Q: A loop tryptophan, in the company of several phenylalanines, marks this site on a RatA family toxin from a type II toxin-antitoxin system of Alphaproteobacteria.

The target sequence is: MPRLSKQLVIEHRADEVFDLVADIKRYPEFIKWIRTMKVSGEREEDGVRKYRGEVDVGFKGFSERFATDIAADDENRTVEVSLARGPFKKLQNRWKMSPDGELGTVVDFFIDYEFRNPVLSLLAKANTTLAVNKIMKSFIDEADRRYGERRT

The 65-residue starting minibinder is: KIKFLNDDDSSEEGQKRKIPEVLPVQEKMIAILEAMERKSGGKLPRETRTILTITGVFYAILTSN

The two are predicted to dock like this:
């Protein structure tokens, strides 16, 4: 069952990276396999923004829908994602953005998930590390597009 | 430039596969499932359609630049 933690440096400000990760309604703009994202239930509890994302992922003419619950904490710059509905037994994802100087961010990323279907569980075991690396590249490319390239 | 500070995969499957080794299997799975979908007239069982879709999403992720 895939469970992994990664730490990486993104050469953009921590508030910018946090805003990018939390702004799930725009994910279809830069993550090719996410077709739609509908955000609902937006509220604030104890300084933490909470909302639900209904995600439609796709391949060719096929699609699969699931839903996640998001807690975005602006003060601590964390985004926590949990399962609401879908083909998973469990899904937990966590992002923490910490400043790396004035212009960079250390991102702590965690994911732990399991599909209900055993064929998909096997695929997940084989592919998750590489898939996460590709997904991180999508976020970095979008940060460059939104906030400008910052390469030294 | 992307810098990874650590790569913590402590599962028993910590040894990773090379992309070329997994893609041919996924391509065959997708082709078989697409053929089944065509034969069924677009009426695959839901569980089989879920497998096709998610296998395809992993394939699309892994083949992206």
């Amino acid at each position: 069952m895939p469970r992994l933690s990664k730490q990486l440096v993104i050469e953009h400000r921590a508030d910018e990276v946090f805003d990018l990760v939390a702004d799930i309604k725009r994910y279809p703009e830069f993550i090719k396999w996410i077709r739609t994202m509908k955000v609902s239930g937006e509220r604030e509890e104890d300084g933490v923004r909470k909302y639900r994302g209904e995600v439609d992922v796709g391949f060719k003419g096929f699609s699969e829908r699931f839903a996640t619950d998001i807690a975005a904490d602006d003060e601590n710059r964390t985004v926590e994602v949990s399962l609401a509905r879908g083909p998973f037994k469990k899904l937990q994802n966590r992002w923490k953005m910490s400043p790396d100087g004035e212009l960079g961010t250390v991102v702590d990323f965690f994911i732990d998930y399991e599909f209900r279907n055993p064929v998909l569980s096997l695929l997940a075991k084989a592919n998750t590390t590489l898939a996460v690396n590709k997904i991180m590249k999508s976020f970095i490319d979008e940060a460059d597009r939104r906030y400008g390239e910052r390469r030294t | 430039k992307i810098k990874f500070l650590n790569d913590d995969d402590s599962s028993e499957e910590g040894q990773k596969r090379k992309i070329p080794e997994v893609l041919p299997v996924q391509e065959k799975m997708i082709a078989i499932l697409e053929a089944m979908e065509r034969k069924s007239g677009g009426k695959l069982p839901r569980e089989t359609r879920t497998i096709l879709t998610i296998t395809g999403v992993f394939y699309a992720i892994l083949t992206s630049n």

How are its mutants judged?

A: Each is compared with the current lead, initially the starting design. All structures and outcomes are computed, not measured by experiment.

Q: What does L62V do in the binder's second helix?

A: It scores level with the lead. Valine reaches the same target residues as leucine, N127, L130 and A131, so the shorter side chain seems sufficient. Only mutations that score higher are kept.

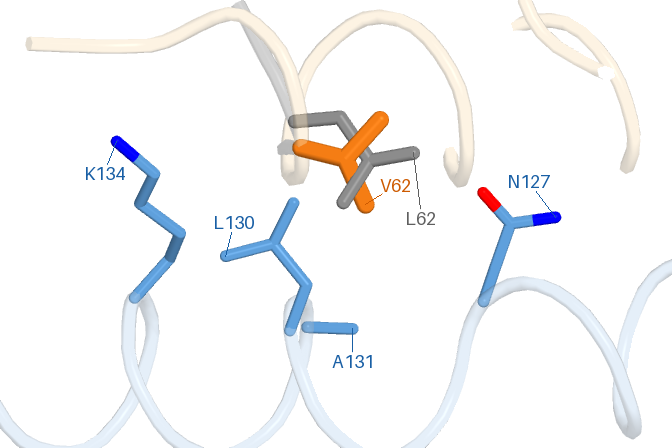
L62V, with the old side chain gray, the new one orange, and target N127, L130, A131 and K134 blue. Throughout, dashed lines are the polar contacts of just the one model drawn; only those that persist from model to model count as bonds in the text.

Q: And E34K, in the first helix?

A: It is predicted to bind worse. Glutamate forms a salt bridge with target K60, whereas lysine merely rests against K60 and F62. Putting like charges together probably hurts.

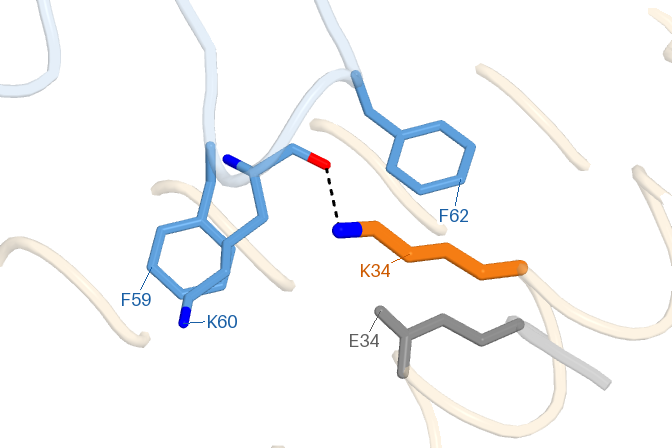
E34K beside target F59, K60 and F62.

Q: What about K1D, at the N-terminus?

A: The score is essentially unchanged. Lysine only grazes target R151 and aspartate finds no lasting partner, so little seems at stake.

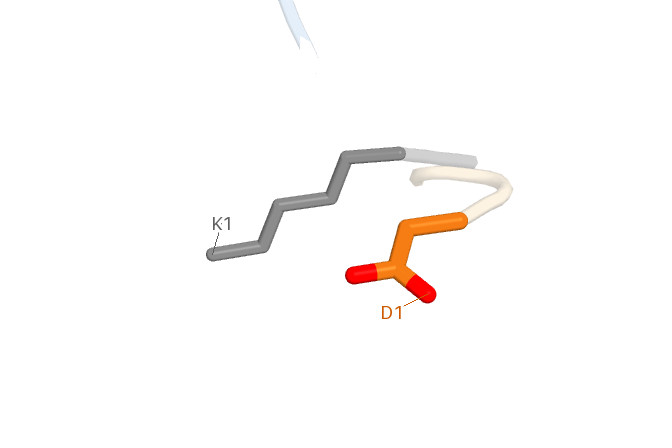
K1D, with no target residue near enough to draw.

Q: How does Y59F fare in the second helix?

A: It scores below the lead. Tyrosine brushes the target's F59, and phenylalanine, lacking the hydroxyl, sits more fully against it. That added contact leaves the loss unexplained.

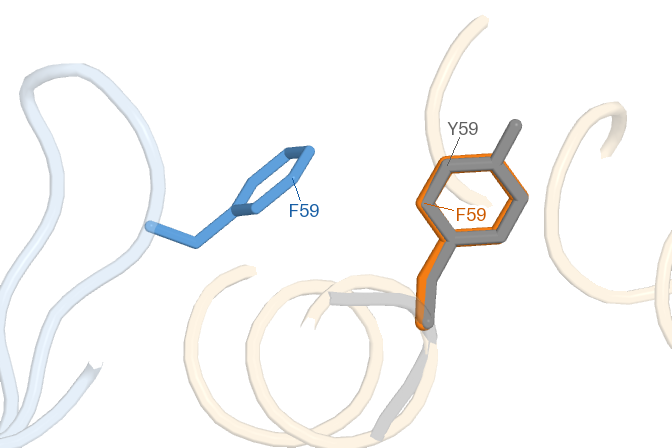
Binder Y59F next to the target's F59.

Q: What comes of K16D in the first helix?

A: It makes no real difference. Neither side chain holds a target contact, which may be why reversing the charge is tolerated.

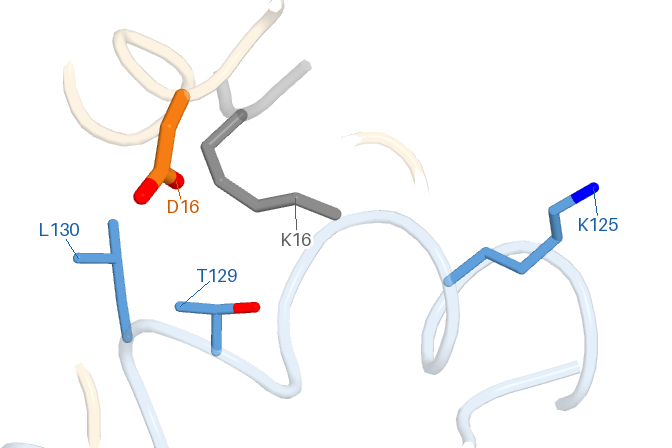
K16D with target K125, T129 and L130.

Q: And V57Y, in the second helix?

A: That mutant is inferior by the score. The binder's valine nestles against target W33, the loop tryptophan, along with V57 and G58. Tyrosine loses G58, and binder L62 parts from target N127. The ring is probably too bulky for this spot.

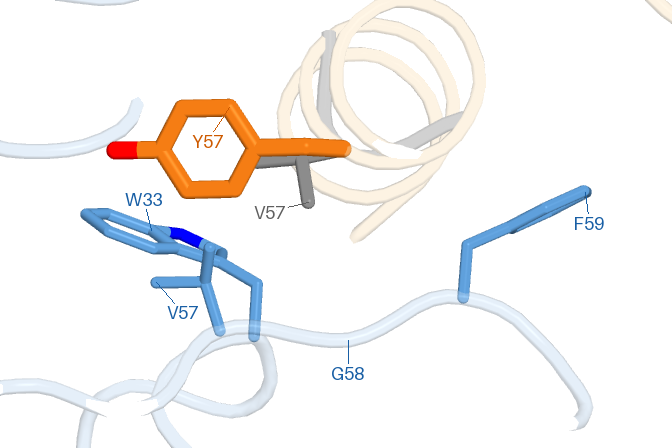
Binder V57Y among target W33, V57, G58 and F59.

Q: What happens with F4Q, in the N-terminal loop?

A: It scores above the start and becomes the current lead. Phenylalanine lies against target K6 and L8, while glutamine has no stable partner. The binder repositions, and its D7 loses a salt bridge to target K6. These losses do not explain the gain, though a polar residue may let the loop settle differently.

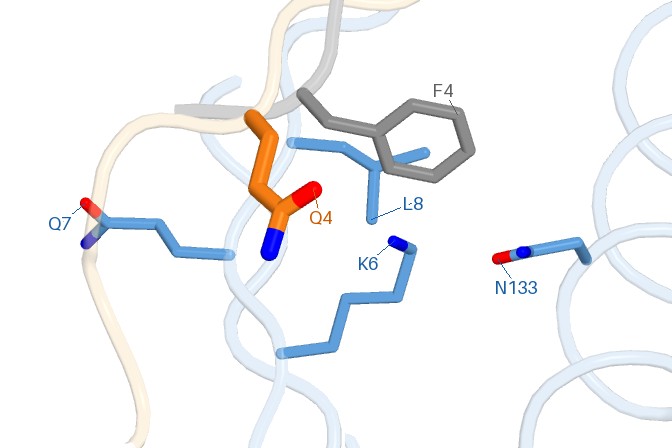
F4Q near target K6, Q7, L8 and N133.

Q: With Q4 in place, what does neighbouring L5I do?

A: It ties with the lead. Leucine touches target Q7; isoleucine adds a backbone hydrogen bond there and reaches target V9. As the binder moves, its N6 and D8 gain backbone bonds to that strand and the D7 salt bridge returns, all without a clear benefit. Leucine stays.

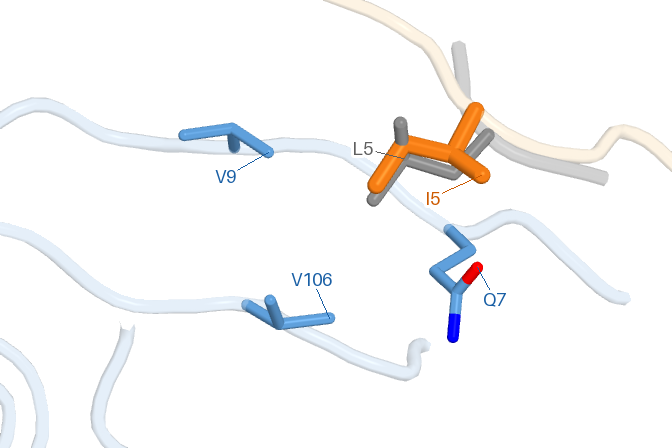
L5I alongside target Q7, V9 and V106.

Q: How about T50K, in the second helix?

A: Predicted binding is worse. Threonine hydrogen-bonds to target E64. Lysine still touches E64 but forms neither that bond nor a salt bridge, and the binder slides, drawing its I54 away from E64. A short hydroxyl side chain seems to fit better than a long, positive one.

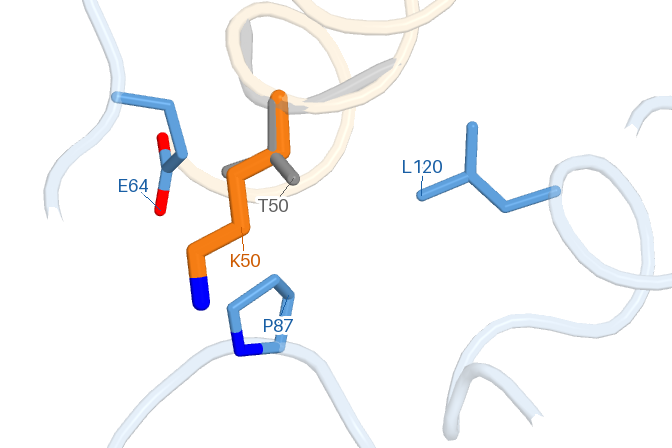
T50K with target E64, P87 and L120.

Q: And R49I, just before it?

A: It scores far below the lead. Arginine skims target F62, and isoleucine skims F62 and S63. The binder moves and its I51 leaves target V119, but such modest contact changes hardly account for so large a drop.

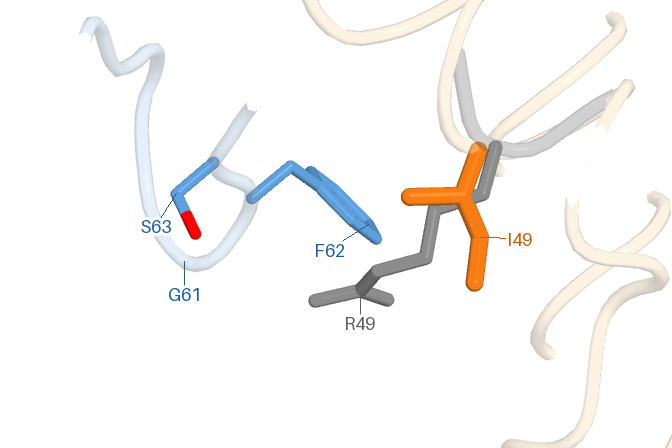
R49I by target G61, F62 and S63.

Q: Back at binder position 34, what does E34L give?

A: A mutant inferior by the score. Leucine meets target F62 but gives up the salt bridge to K60. Since lysine also falls short here, the negative charge is probably what counts.

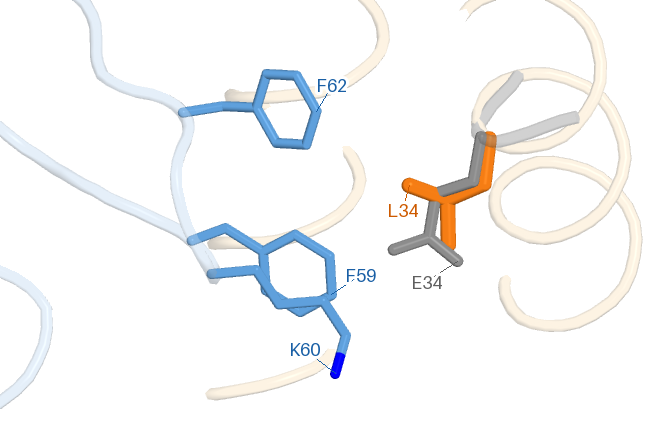
E34L facing target F59, K60 and F62.

Q: What is the effect of G14Q in the first helix?

A: The score stays about where it is. Although the binder's placement changes, neither residue consistently engages the target.

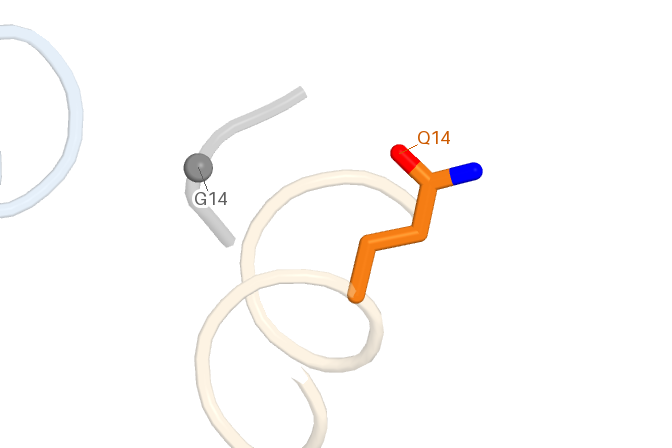
G14Q, with the old binder overlaid on the new pose and no target residue in drawing range.

Q: Further along that helix, how does Q26R do?

A: It is predicted to bind far worse. Glutamine's hydrogen bond to target N127 disappears, and arginine finds no steady replacement. The binder resettles, separating its I19 from target L130 and its I51 from target V119. A long, charged side chain may be hard to accommodate here.

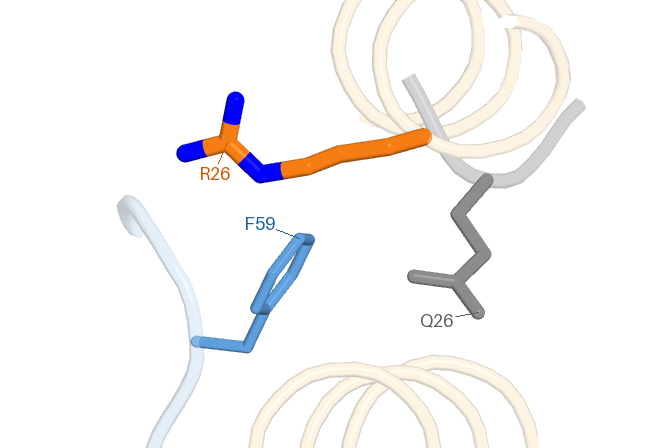
Q26R and target F59, with the old binder overlaid on the new pose.

Q: And L52I, in the second helix?

A: It is far inferior by the score. Both isomers contact target F62, but the binder shifts and its I51 again loses target V119. Branching nearer the backbone may disturb how the helix sits, though the local contact alone offers no explanation.

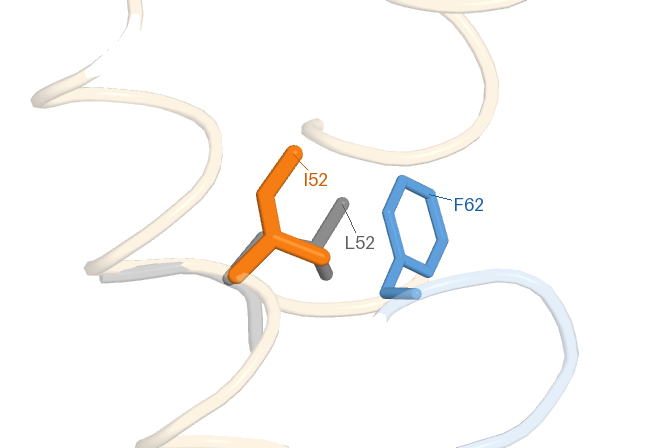
L52I against target F62.

Q: What does Q26L do?

A: It scores above the lead and takes its place, with F4Q retained. Leucine trades the hydrogen bond for light contact with target L123 and N127 as the binder adjusts. That bond therefore looks dispensable, and arginine's trouble more likely lies in its charge or length. A nonpolar residue may better suit this leucine-rich target helix.

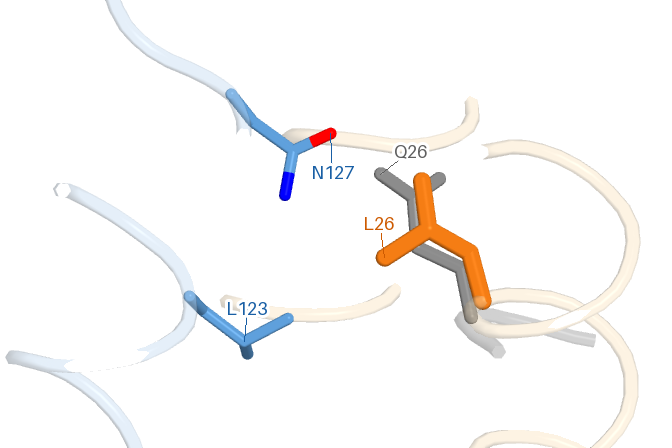
Q26L near target L123 and N127.

Q: On that background, what about T55K in the second helix?

A: Predicted binding is much worse. Both residues touch target L123, but lysine brings a charge to that hydrophobic surface, which is probably costly. Elsewhere, binder S10 and Q15 lose their hydrogen bonds to target N133.

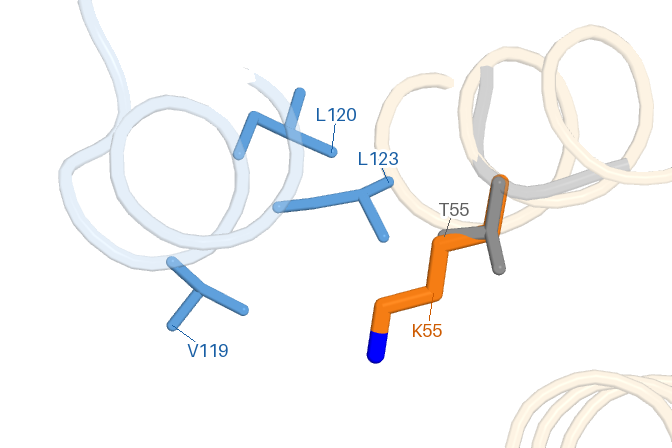
T55K beside target V119, L120 and L123.

Q: And F58Y, a turn along?

A: It scores on a par with the lead and is not kept. Tyrosine preserves phenylalanine's contacts with target F115, A124, N127 and A131, adding L123 and a hydrogen bond to Y113. That bond may only repay the cost of burying a hydroxyl.

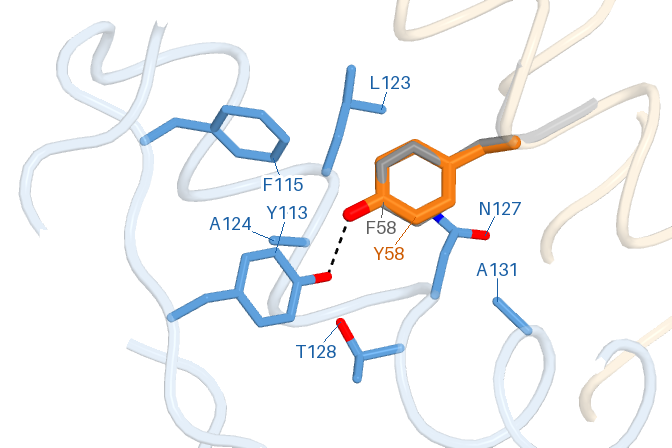
F58Y amid target Y113, F115, L123, A124, N127 and A131.

Q: Which design is best overall?

A: The one carrying F4Q and Q26L, which scores far above the start and has a confidently predicted interface.

Its sequence is: KIKQLNDDDSSEEGQKRKIPEVLPVLEKMIAILEAMERKSGGKLPRETRTILTITGVFYAILTSN

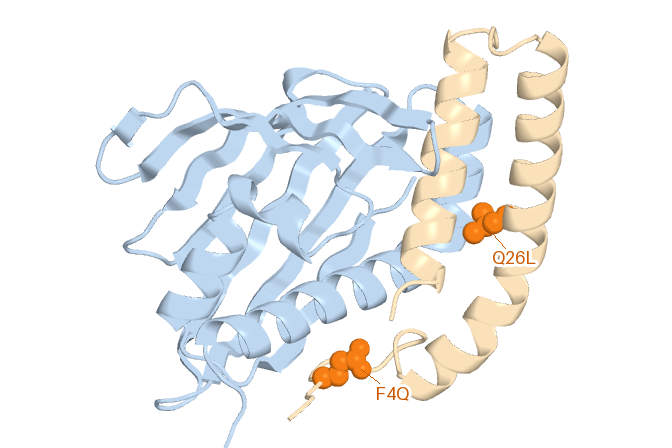
The final complex, with the target pale blue, the binder pale orange, and the F4Q and Q26L side chains as orange spheres.

Q: So what does this target want from a binder?

A: The predictions favor a largely hydrophobic face on the second helix. Binder V57 and I61 meet target W33, an aromatic ring at binder position 58 meets target F115 and A131, and binder I51 and I54 cover target L120, although those isoleucines are untested. Within the binder, compact valine is preferred at 57, leucine at 52 and threonine at 55, while either leucine or valine serves at 62.

Around that face, the models favor an acid at binder position 34 for target K60 and threonine at 50 for target E64. They also prefer leucine at binder position 26 and glutamine at 4, with binder K3 and L5 pairing by backbone bonds with target V9 and Q7.

They disfavor positive charge at binder positions 26, 34, 50 and 55, a large ring at 57, and isoleucine at 52. Binder R49 and Y59 are also best retained, since even these lightly contacting residues score better than their tested replacements.